Scientist: The target is the transcriptional coactivator p15 (PC4) C-terminal domain-containing protein from Nitrospinae bacterium RIFCSPLOWO2_12_FULL_45_22.

Target sequence: MSQENKLVAEIQKNDLEVVRVSLTEYKGKDYFDIRLYYREDGDWRPTKKGLTLAIGLLPELKKAIQALDKALTQQQKKEL

Starting antibody Fv, numbered sequentially along each chain: VH: QVQLQQSGAELVKPGASVKISCKASGYTFTKHDMNWVKQRPGKGLEWIGQIDTDDGYVNYNGKFKGKATLTADKSSSTAYMQFSSLTSEDSAVYFCARDRNPQFDDEEYWGQGTTLTVSS VL: DIQMTQTTSSLSASLGDRVSISCRASQDVKKELNWYQQKPDGTVKLLIHYTDNLQSGVPSRFSGSGFGTDYSLTITNLEQEDIATYFCQQDFLYPLTFGAGTKLEIK

Here is the predicted structure of the unmutated complex.
């Protein structure tokens, strides 16, 4: 029936673009969404750029993000 | 090689329901999203929605929420689109289209189209 | 929703000609603009992805260009097989939207 998003976090990319992390539900299953949004006429609109995954994959995503952080070189870490 | 074979033409009465199928072959069904597109005579193309064929999540065009329901059956490599409460405005040709996935195959393929006629 | 406008609904040209088909978006689509060909038998295929990336098997006489809200499809050295209707489509914002199409005829 409905796809409802609960905004959890937002990353400002620039004045016109944000990345939103949301919780959503579809046909009784829970998902999270990570998606680029674009500012249109005072509203934020979803772009096609993003991913939606079942909530059960969140632990695997956490592992992947930790691996990304560990893979940064010393030079790259100076930019954080 | 990659083929999307859609079910045949449908002639239905207003208020009825219909389910159109799109059988995929020649690739791994769950590695590509499936889109559905409406084409009315003399009108352009309208995107209905996109289904993730692996987990069943659907991004709908809001215009078609509640009108169309997209599903996928992994065991038969078949995508479905069901309409309810049909009106003459729903008379059109409907296409399934396999989305590109750069990690596997960066080509888009379309089914042959299914003509739906809603008449009294 | 982003409206995609193809002001020319039909276009007549001769074999060997060069034609350009225009497409205008109601807002900047960040070059996320595709072109589709629909043959008279109803078959549809993607020609160009992301403004100017030709899909596999598409002849090099097809090209795309554009920026912001204004895009075009150019076909050089027209051949009989190019008789078709051409649609632009944006895939920047949901919902994805198409132009109304430009029908190309060879006289």
């Amino acid at each position: 029936m409905s796809q409802e998003n609960k905004l959890v976090a937002e990353i400002q990319k620039n004045d016109l673009e944000v990345v939103r992390v949301s919780l959503t539900e579809y046909k009784g299953k829970d998902y999270f969404d990570i998606r680029l949004y674009y500012r249109e006429d005072g509203d934020w609109r979803p772009t096609k750029k993003g991913l939606t995954l079942a909530i059960g994959l969140l632990p695997e995503l956490k592992k992947a993000i930790q691996a990304l952080d560990k893979a940064l070189t010393q030079q790259q870490k100076k930019e954080l | 090689q990659v083929q999307l074979q859609q079910s045949g033409a449908e002639l239905v009465k207003p208020g009825a329901s219909v389910k159109i199928s799109c059988k995929a072959s020649g690739y791994t069904f769950t590695k590509h999203d499936m889109n559905w597109v409406k084409q009315r005579p003399g009108k352009g193309l309208e995107w209905i929605g996109q289904i993730d064929t692996d987990d069943g999540y659907v991004n709908y065009n809001g215009k078609f929420k509640g009108k169309a329901t997209l599903t996928a059956d992994k065991s038969s490599s078949t995508a479905y689109m069901q309409f309810s409460s049909l009106t003459s405005e729903d008379s059109a040709v409907y296409f399934c289209a396999r989305d590109r996935n750069p990690q596997f195959d960066d080509e888009e393929y379309w089914g042959q189209g299914t003509t739906l006629t809603v008449s009294s | 929703d982003i409206q995609m406008t193809q002001t020319t609904s039909s276009l007549s040209a001769s074999l060997g000609d060069r034609v350009s088909i225009s497409c205008r978006a109601s807002q900047d689509v960040k070059k996320e603009l595709n072109w589709y060909q629909q043959k008279p038998d109803g078959t549809v295929k993607l020609l160009i992805h992301y403004t100017d990336n030709l899909q596999s098997g598409v002849p090099s006489r097809f090209s795309g260009s554009g920026f912001g809200t204004d895009y075009s499809l150019t076909i050089t050295n027209l051949e009989q097989e190019d008789i078709a209707t051409y649609f632009c489509q944006q895939d920047f914002l949901y919902p994805l939207t198409f132009g109304a199409g430009t029908k190309l005829e060879i006289k």

Colleague: Every structure and change in binding here is computed, not measured.

Scientist: Step one is H:Y57F and H:V58A in CDR-H2, with L:L93I in CDR-L3. H:Tyr57 packs against the target's Thr24, Tyr26, Tyr31 and Thr52. H:Val58 touches Tyr26 and hydrogen-bonds through its backbone to Gln3, while L:Leu93 meets Thr47. Is affinity left intact?

Colleague: Predicted affinity actually rises, making this the parent sequence. H:Phe57 keeps the same neighbours, H:Ala58 retains only Tyr26, and L:Ile93 shifts to Tyr38 while L:Tyr94 picks up Thr47. That repacking may help, but no edit is isolated.

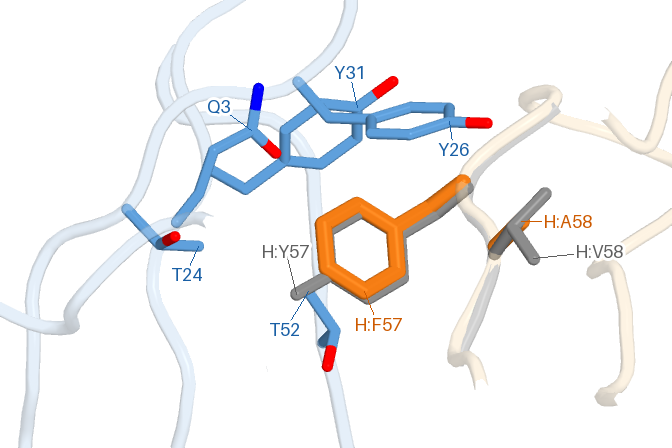
H:Y57F and H:V58A near target Thr24, Tyr26 and Tyr31, with old side chains gray, new ones orange and target residues blue. Dashes in these pictures mark polar contacts in a single prediction; the text goes by what most predictions agree on, which may be fewer bonds.

Scientist: Next come H:D55T, H:F57Y and L:F92L. H:Asp55's backbone bonds to target Tyr31, and H:Phe57 packs alongside. L:Phe92 contacts Tyr38 and Thr47 and pairs backbones with Lys48. How does binding change?

Colleague: Predicted binding erodes, so the parent sequence stays. No reliable pose emerges to explain why.

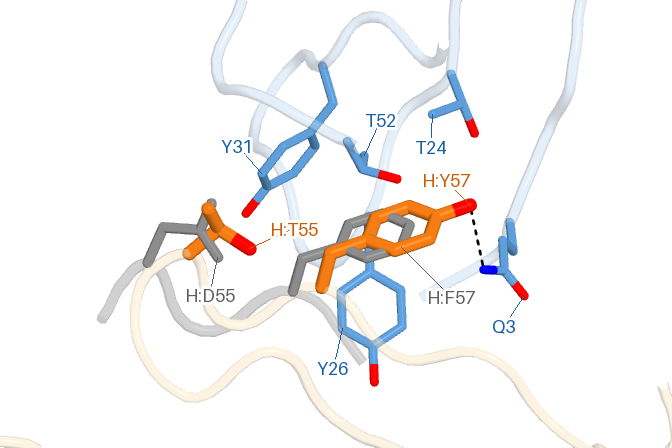
H:F57Y and H:D55T near target Tyr26 and Tyr31.

Scientist: Now H:D55T and H:F57Y come with H:D52Q and H:G56L. H:Asp52 has no steady contact, and H:Gly56 grazes target Tyr26 and Tyr31. These would impair recognition. True?

Colleague: Not true; predicted recognition improves, and all four carry forward. H:Thr55 and H:Tyr57 preserve their predecessors' contacts, H:Gln52 brushes Thr52, H:Leu56 stays peripheral, and framework H:Thr71 reaches Lys27. Evidently the repeated edits depend on their company.

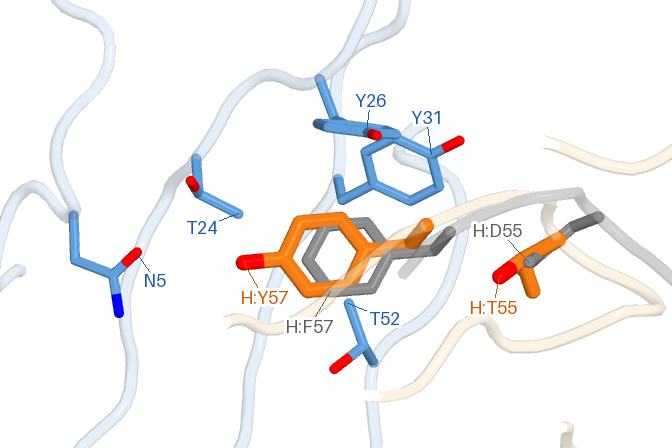
H:F57Y and H:D55T beside target Thr24, Tyr26, Tyr31 and Thr52.

Scientist: Consider H:T55N, L:Y94L and L:P95V. H:Thr55's backbone holds target Tyr31. L:Tyr94 makes backbone bonds to Arg45 and Pro46 and lies along Pro46, Thr47 and Lys48; L:Pro95 skims Arg45. Is this a worse binder?

Colleague: No, it is predicted to bind about the same, and is not kept. L:Leu94 preserves the backbone bonds, and H:Asn55 adds Tyr31 packing and a bond to Thr52's backbone. Lost packing on Pro46, Lys27 and Glu40 may offset that.

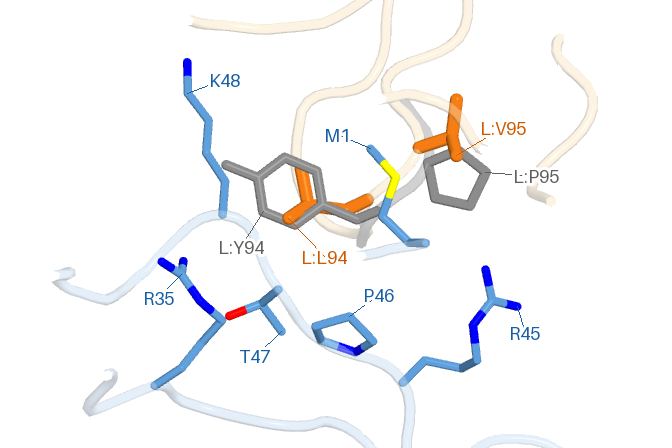
L:Y94L and L:P95V near target Arg45, Pro46, Thr47 and Lys48.

Scientist: What is expected from H:T55S, H:Y57I, H:A58L and L:Y94W? The old heavy-chain residues meet the target's Tyr26 and Tyr31 patch, and L:Tyr94 follows its Pro46 loop.

Colleague: Binding is likely much impaired, with no trustworthy pose, so we keep the parent sequence. Removing the ring at H:57 or crowding L:94 could be responsible.

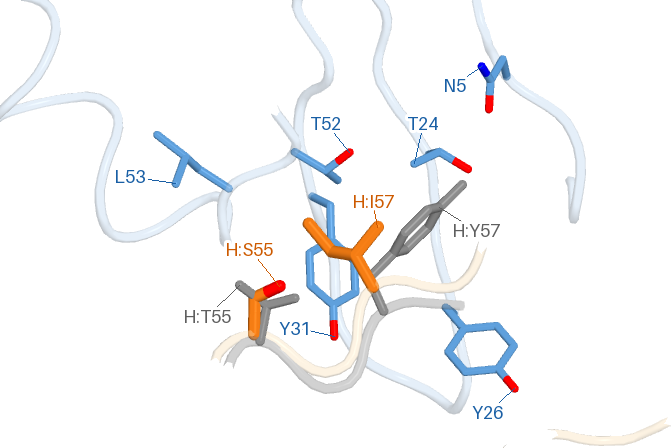
H:Y57I and H:T55S laid onto the earlier pose, near target Tyr26 and Tyr31.

Scientist: Take H:D54S, L:F92L and L:I93Y. H:Asp54 has no stable partner, while L:Phe92 and L:Ile93 both touch target Tyr38. Is this a gain-of-binding variant?

Colleague: Yes, it gains predicted binding and becomes the parent sequence. L:Leu92 keeps the Lys48 backbone bond and packs on Lys49, while L:Tyr93 covers Tyr38 and Thr47. H:Tyr57 gains a hydrogen bond to Thr24, though some light-chain packing disappears. Since L:F92L also features in step two, moving the ring to L:93 may be what makes leucine suitable.

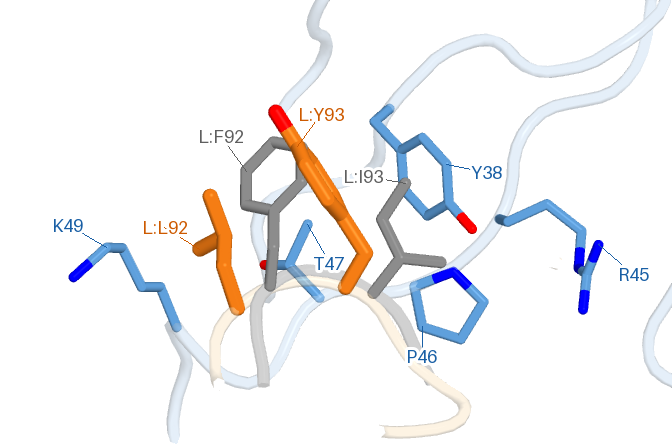
L:F92L and L:I93Y beside target Tyr38, Thr47 and Lys49.

Scientist: Do H:L56V, H:A58G and L:D91Q preserve affinity? H:Leu56 grazes the target's tyrosines, H:Ala58 rests on Tyr26, and L:Asp91 forms a salt bridge with Lys48.

Colleague: No, predicted affinity drops, and we discard them. H:Val56 remains marginal, H:Gly58 hardly reaches Tyr26, and neutral L:Gln91 only brushes Lys48. Losing the charge pair and the methyl packing plausibly costs binding.

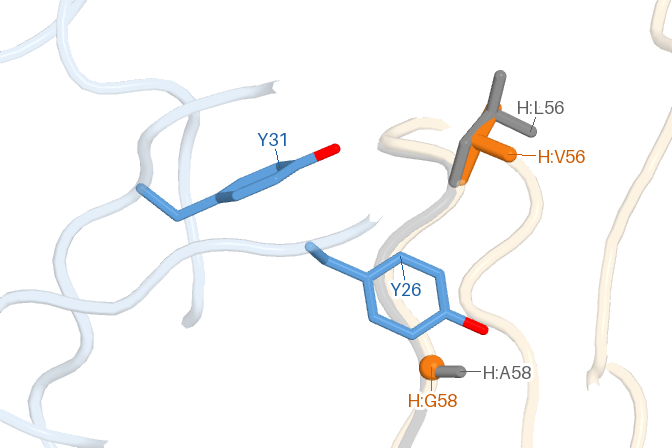
H:L56V and H:A58G near target Tyr26 and Tyr31.

Scientist: L:D91L, L:L92W and L:Y93F replace the residues meeting target Lys48, Lys49, Tyr38 and Thr47. Briefly, what happens?

Colleague: Modelled binding erodes sharply, so nothing carries forward. L:Trp92 and L:Phe93 touch more of the target, but L:Leu91 merely packs against Lys48, and CDR-L1's L:Lys30 loses its salt bridge to Glu17. Extra hydrophobic contact apparently cannot replace those charge pairs.

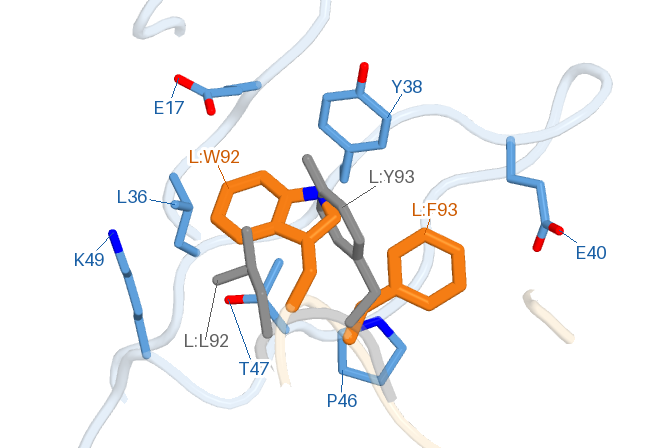
L:L92W and L:Y93F near target Leu36, Tyr38, Thr47 and Lys49.

Scientist: Next are H:Y57F, H:D99G, L:L92W and L:P95Q. H:Tyr57 bonds to target Thr24, CDR-H3's H:Asp99 pairs with Lys48, L:Leu92 holds that lysine's backbone, and L:Pro95 skims Arg45. Would recognition suffer?

Colleague: Yes, severely in the prediction, and the parent sequence stands. Without a dependable pose, removing an acid from Lys48 is only a suspect.

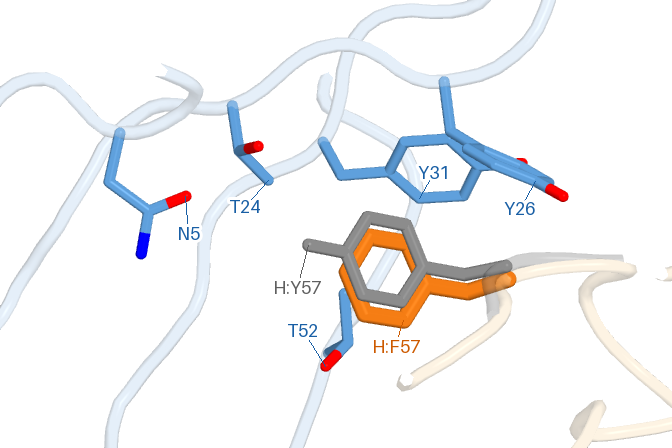
H:Y57F laid onto the earlier pose, near target Thr24, Tyr26 and Tyr31.

Scientist: In the parent sequence, H:Gln52 hydrogen-bonds to target Thr52, H:Tyr57 spans Thr24 and the tyrosines, and L:Leu92 meets Lys49. Do H:Q52S, H:Y57L and L:L92V make a worse binder?

Colleague: Yes, it is predicted to bind worse and is dropped. L:Val92 keeps its contacts, but H:Ser52 loses Thr52, and H:Leu57 reaches only the tyrosines. H:Ala58 and framework H:Tyr60 also release Tyr26. The shorter heavy-chain residues probably cannot span this patch.

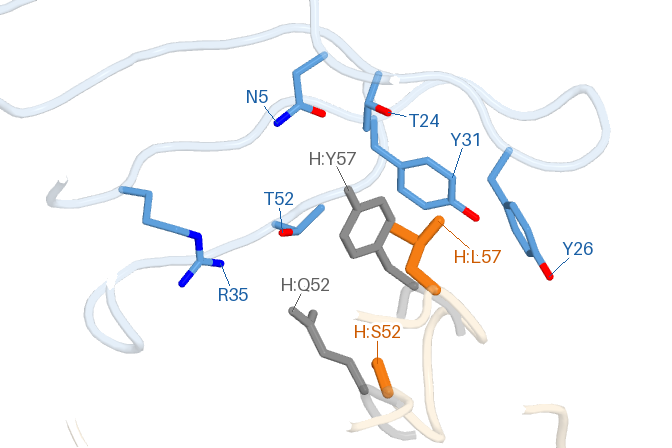
H:Y57L and H:Q52S near target Thr24, Tyr26, Tyr31 and Thr52.

Scientist: What is the outlook for H:Y57F, L:L92F and L:Y93L? The old residues engage target Thr24, Lys48 and Lys49, and Tyr38 and Thr47, respectively.

Colleague: Binding is likely impaired, so they go unused. H:Phe57 still packs but has no hydroxyl for Thr24. L:Phe92 turns to Tyr38 and loses the Lys48 backbone bond, L:Leu93 leaves Tyr38 for Arg45, and the Glu17 salt bridge disappears. Phenylalanine appears at H:57 in step one's improvement, so the light-chain rearrangement may matter more.

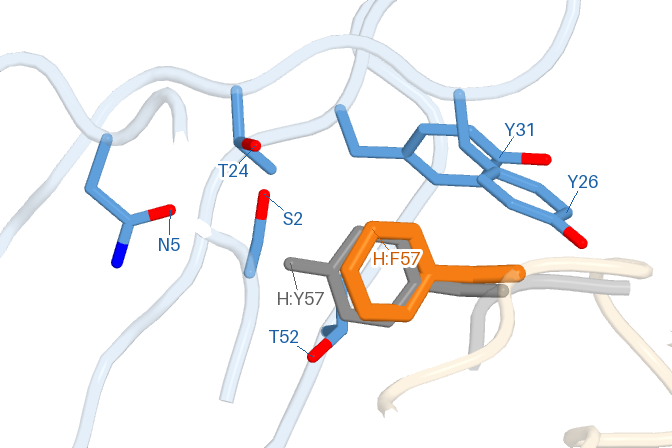
H:Y57F beside target Thr24, Tyr26, Tyr31 and Thr52.

Scientist: H:L56V, L:D91W and L:Y94H alter a glancing contact with the target's tyrosines, a Lys48 salt bridge, and the packing along Pro46 to Lys48. Do they gain binding?

Colleague: No, the predicted loss is large, and we set them aside. The pose is unresolved, but tryptophan cannot supply the charge Lys48 seems to favor.

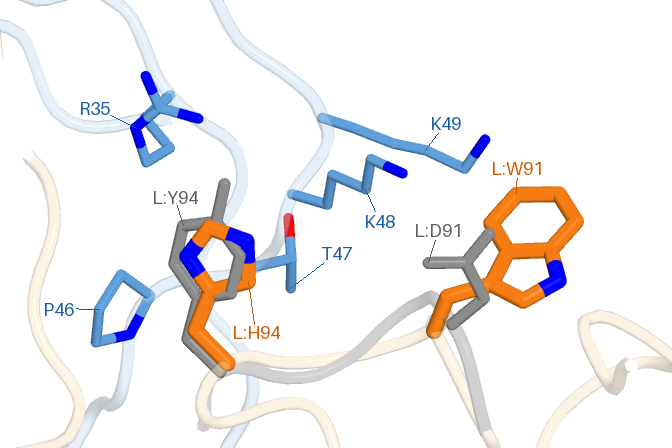
L:Y94H and L:D91W laid onto the earlier pose, near target Pro46 and Lys48.

Scientist: Does affinity survive H:Q52R, H:L56G and L:Y93I? H:Gln52 bonds to target Thr52, H:Leu56 brushes the tyrosines, and L:Tyr93 covers Tyr38 and Thr47.

Colleague: No, predicted affinity falls steeply, leaving the parent sequence unchanged. No convincing pose forms. H:Gly56 and L:Ile93 both appear in earlier parent sequences, which casts suspicion on the bulky, positive arginine.

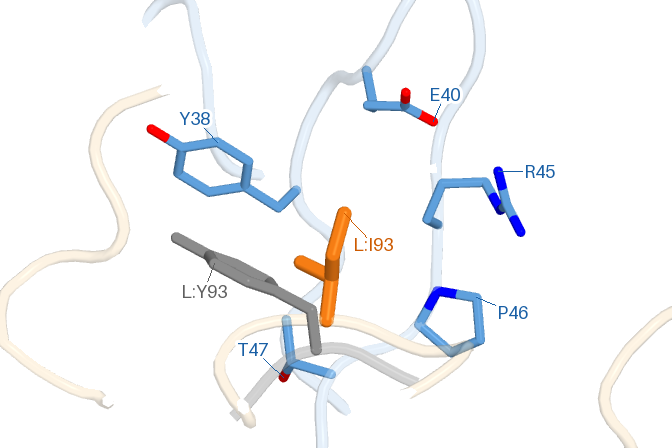
L:Y93I near target Tyr38 and Thr47.

Scientist: How do L:E32D, L:L92V and L:Y93T affect binding? CDR-L1's L:Glu32 forms a salt bridge with target Lys49, L:Leu92 packs on that lysine, and L:Tyr93 rests on Tyr38.

Colleague: Computed binding weakens greatly, with no settled pose, and we pass over them. Every side chain shrinks, so the acid may fall short of Lys49 while Tyr38 loses cover.

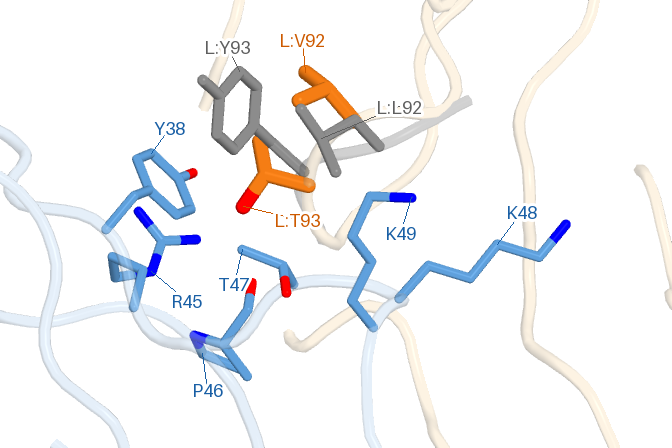
L:Y93T and L:L92V laid onto the earlier pose, near target Tyr38 and Lys49.

Scientist: H:Y57P, H:A58Y and L:Y94N replace residues packing on target Tyr26 and Tyr31 and along Pro46 to Lys48. They would impair recognition. True?

Colleague: True, predicted recognition is far poorer, so none is adopted. The pose is uncertain, but proline could distort CDR-H2, and asparagine offers little hydrophobic surface.

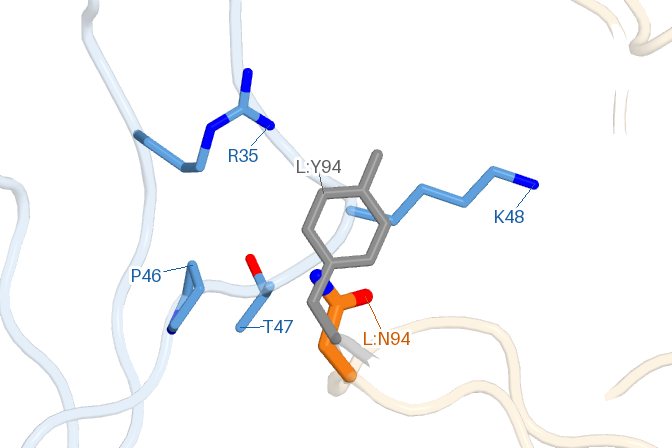
L:Y94N near target Pro46, Thr47 and Lys48.

Scientist: H:D99S, L:L92S and L:Y94L all change residues touching target Lys48, through charge, backbone bonding and packing, respectively. Is the binder worse?

Colleague: Yes, much worse by prediction, with no credible pose, and the parent sequence remains. Leucine at L:94 is tolerated in step four, so the serines, which remove a charge and a packing surface, are likelier causes.

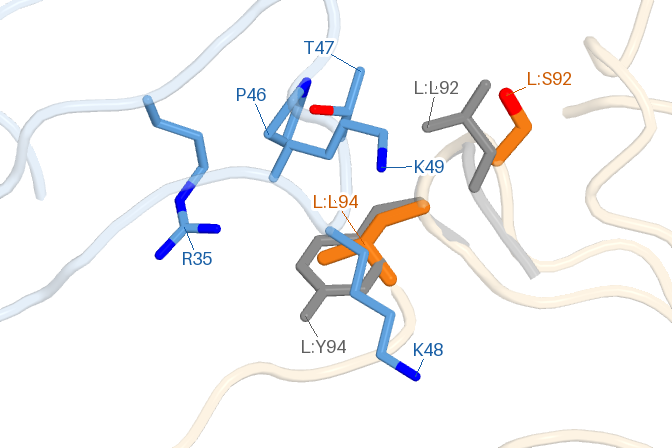
L:Y94L and L:L92S laid onto the earlier pose, near target Lys48 and Lys49.

Scientist: Which design comes out best?

Colleague: The one from step six, predicted to bind far better than the start, with moderate confidence in its interface. It carries H:D52Q, H:D54S, H:D55T, H:G56L, H:V58A, L:F92L and L:L93Y.

Its sequence is: VH: QVQLQQSGAELVKPGASVKISCKASGYTFTKHDMNWVKQRPGKGLEWIGQIQTSTLYANYNGKFKGKATLTADKSSSTAYMQFSSLTSEDSAVYFCARDRNPQFDDEEYWGQGTTLTVSS VL: DIQMTQTTSSLSASLGDRVSISCRASQDVKKELNWYQQKPDGTVKLLIHYTDNLQSGVPSRFSGSGFGTDYSLTITNLEQEDIATYFCQQDLYYPLTFGAGTKLEIK

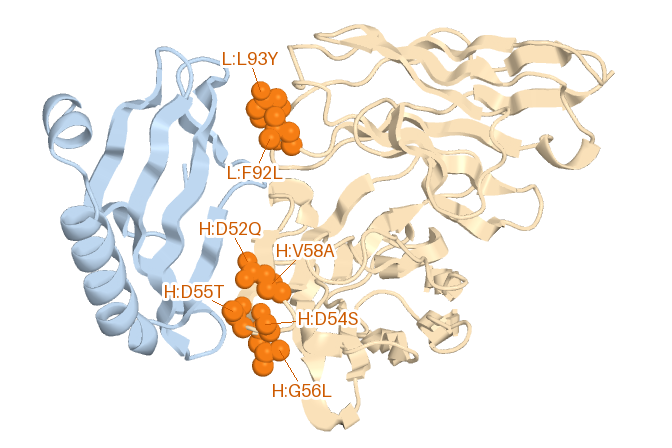
The final complex, with the target pale blue, the binder pale orange and side chains that differ from the start as orange spheres.

Scientist: What does this target want from a binder?

Colleague: The predictions favor acids facing its lysines: H:Asp99 and L:Asp91 for Lys48, and L:Glu32 for Lys49. They also favor an aromatic ring at H:57 across Thr24, Tyr26, Tyr31 and Thr52, supported by H:Gln52, a small H:Ala58 and H:Tyr60. In CDR-L3, they favor leucine at L:92 beside tyrosine at L:93, and tyrosine or perhaps leucine at L:94, preserving backbone bonds to Lys48 and Pro46.

Although the edits always come in groups, the predictions argue against neutralizing or shortening those acids, removing the ring at H:57, or trading salt bridges for hydrophobic bulk.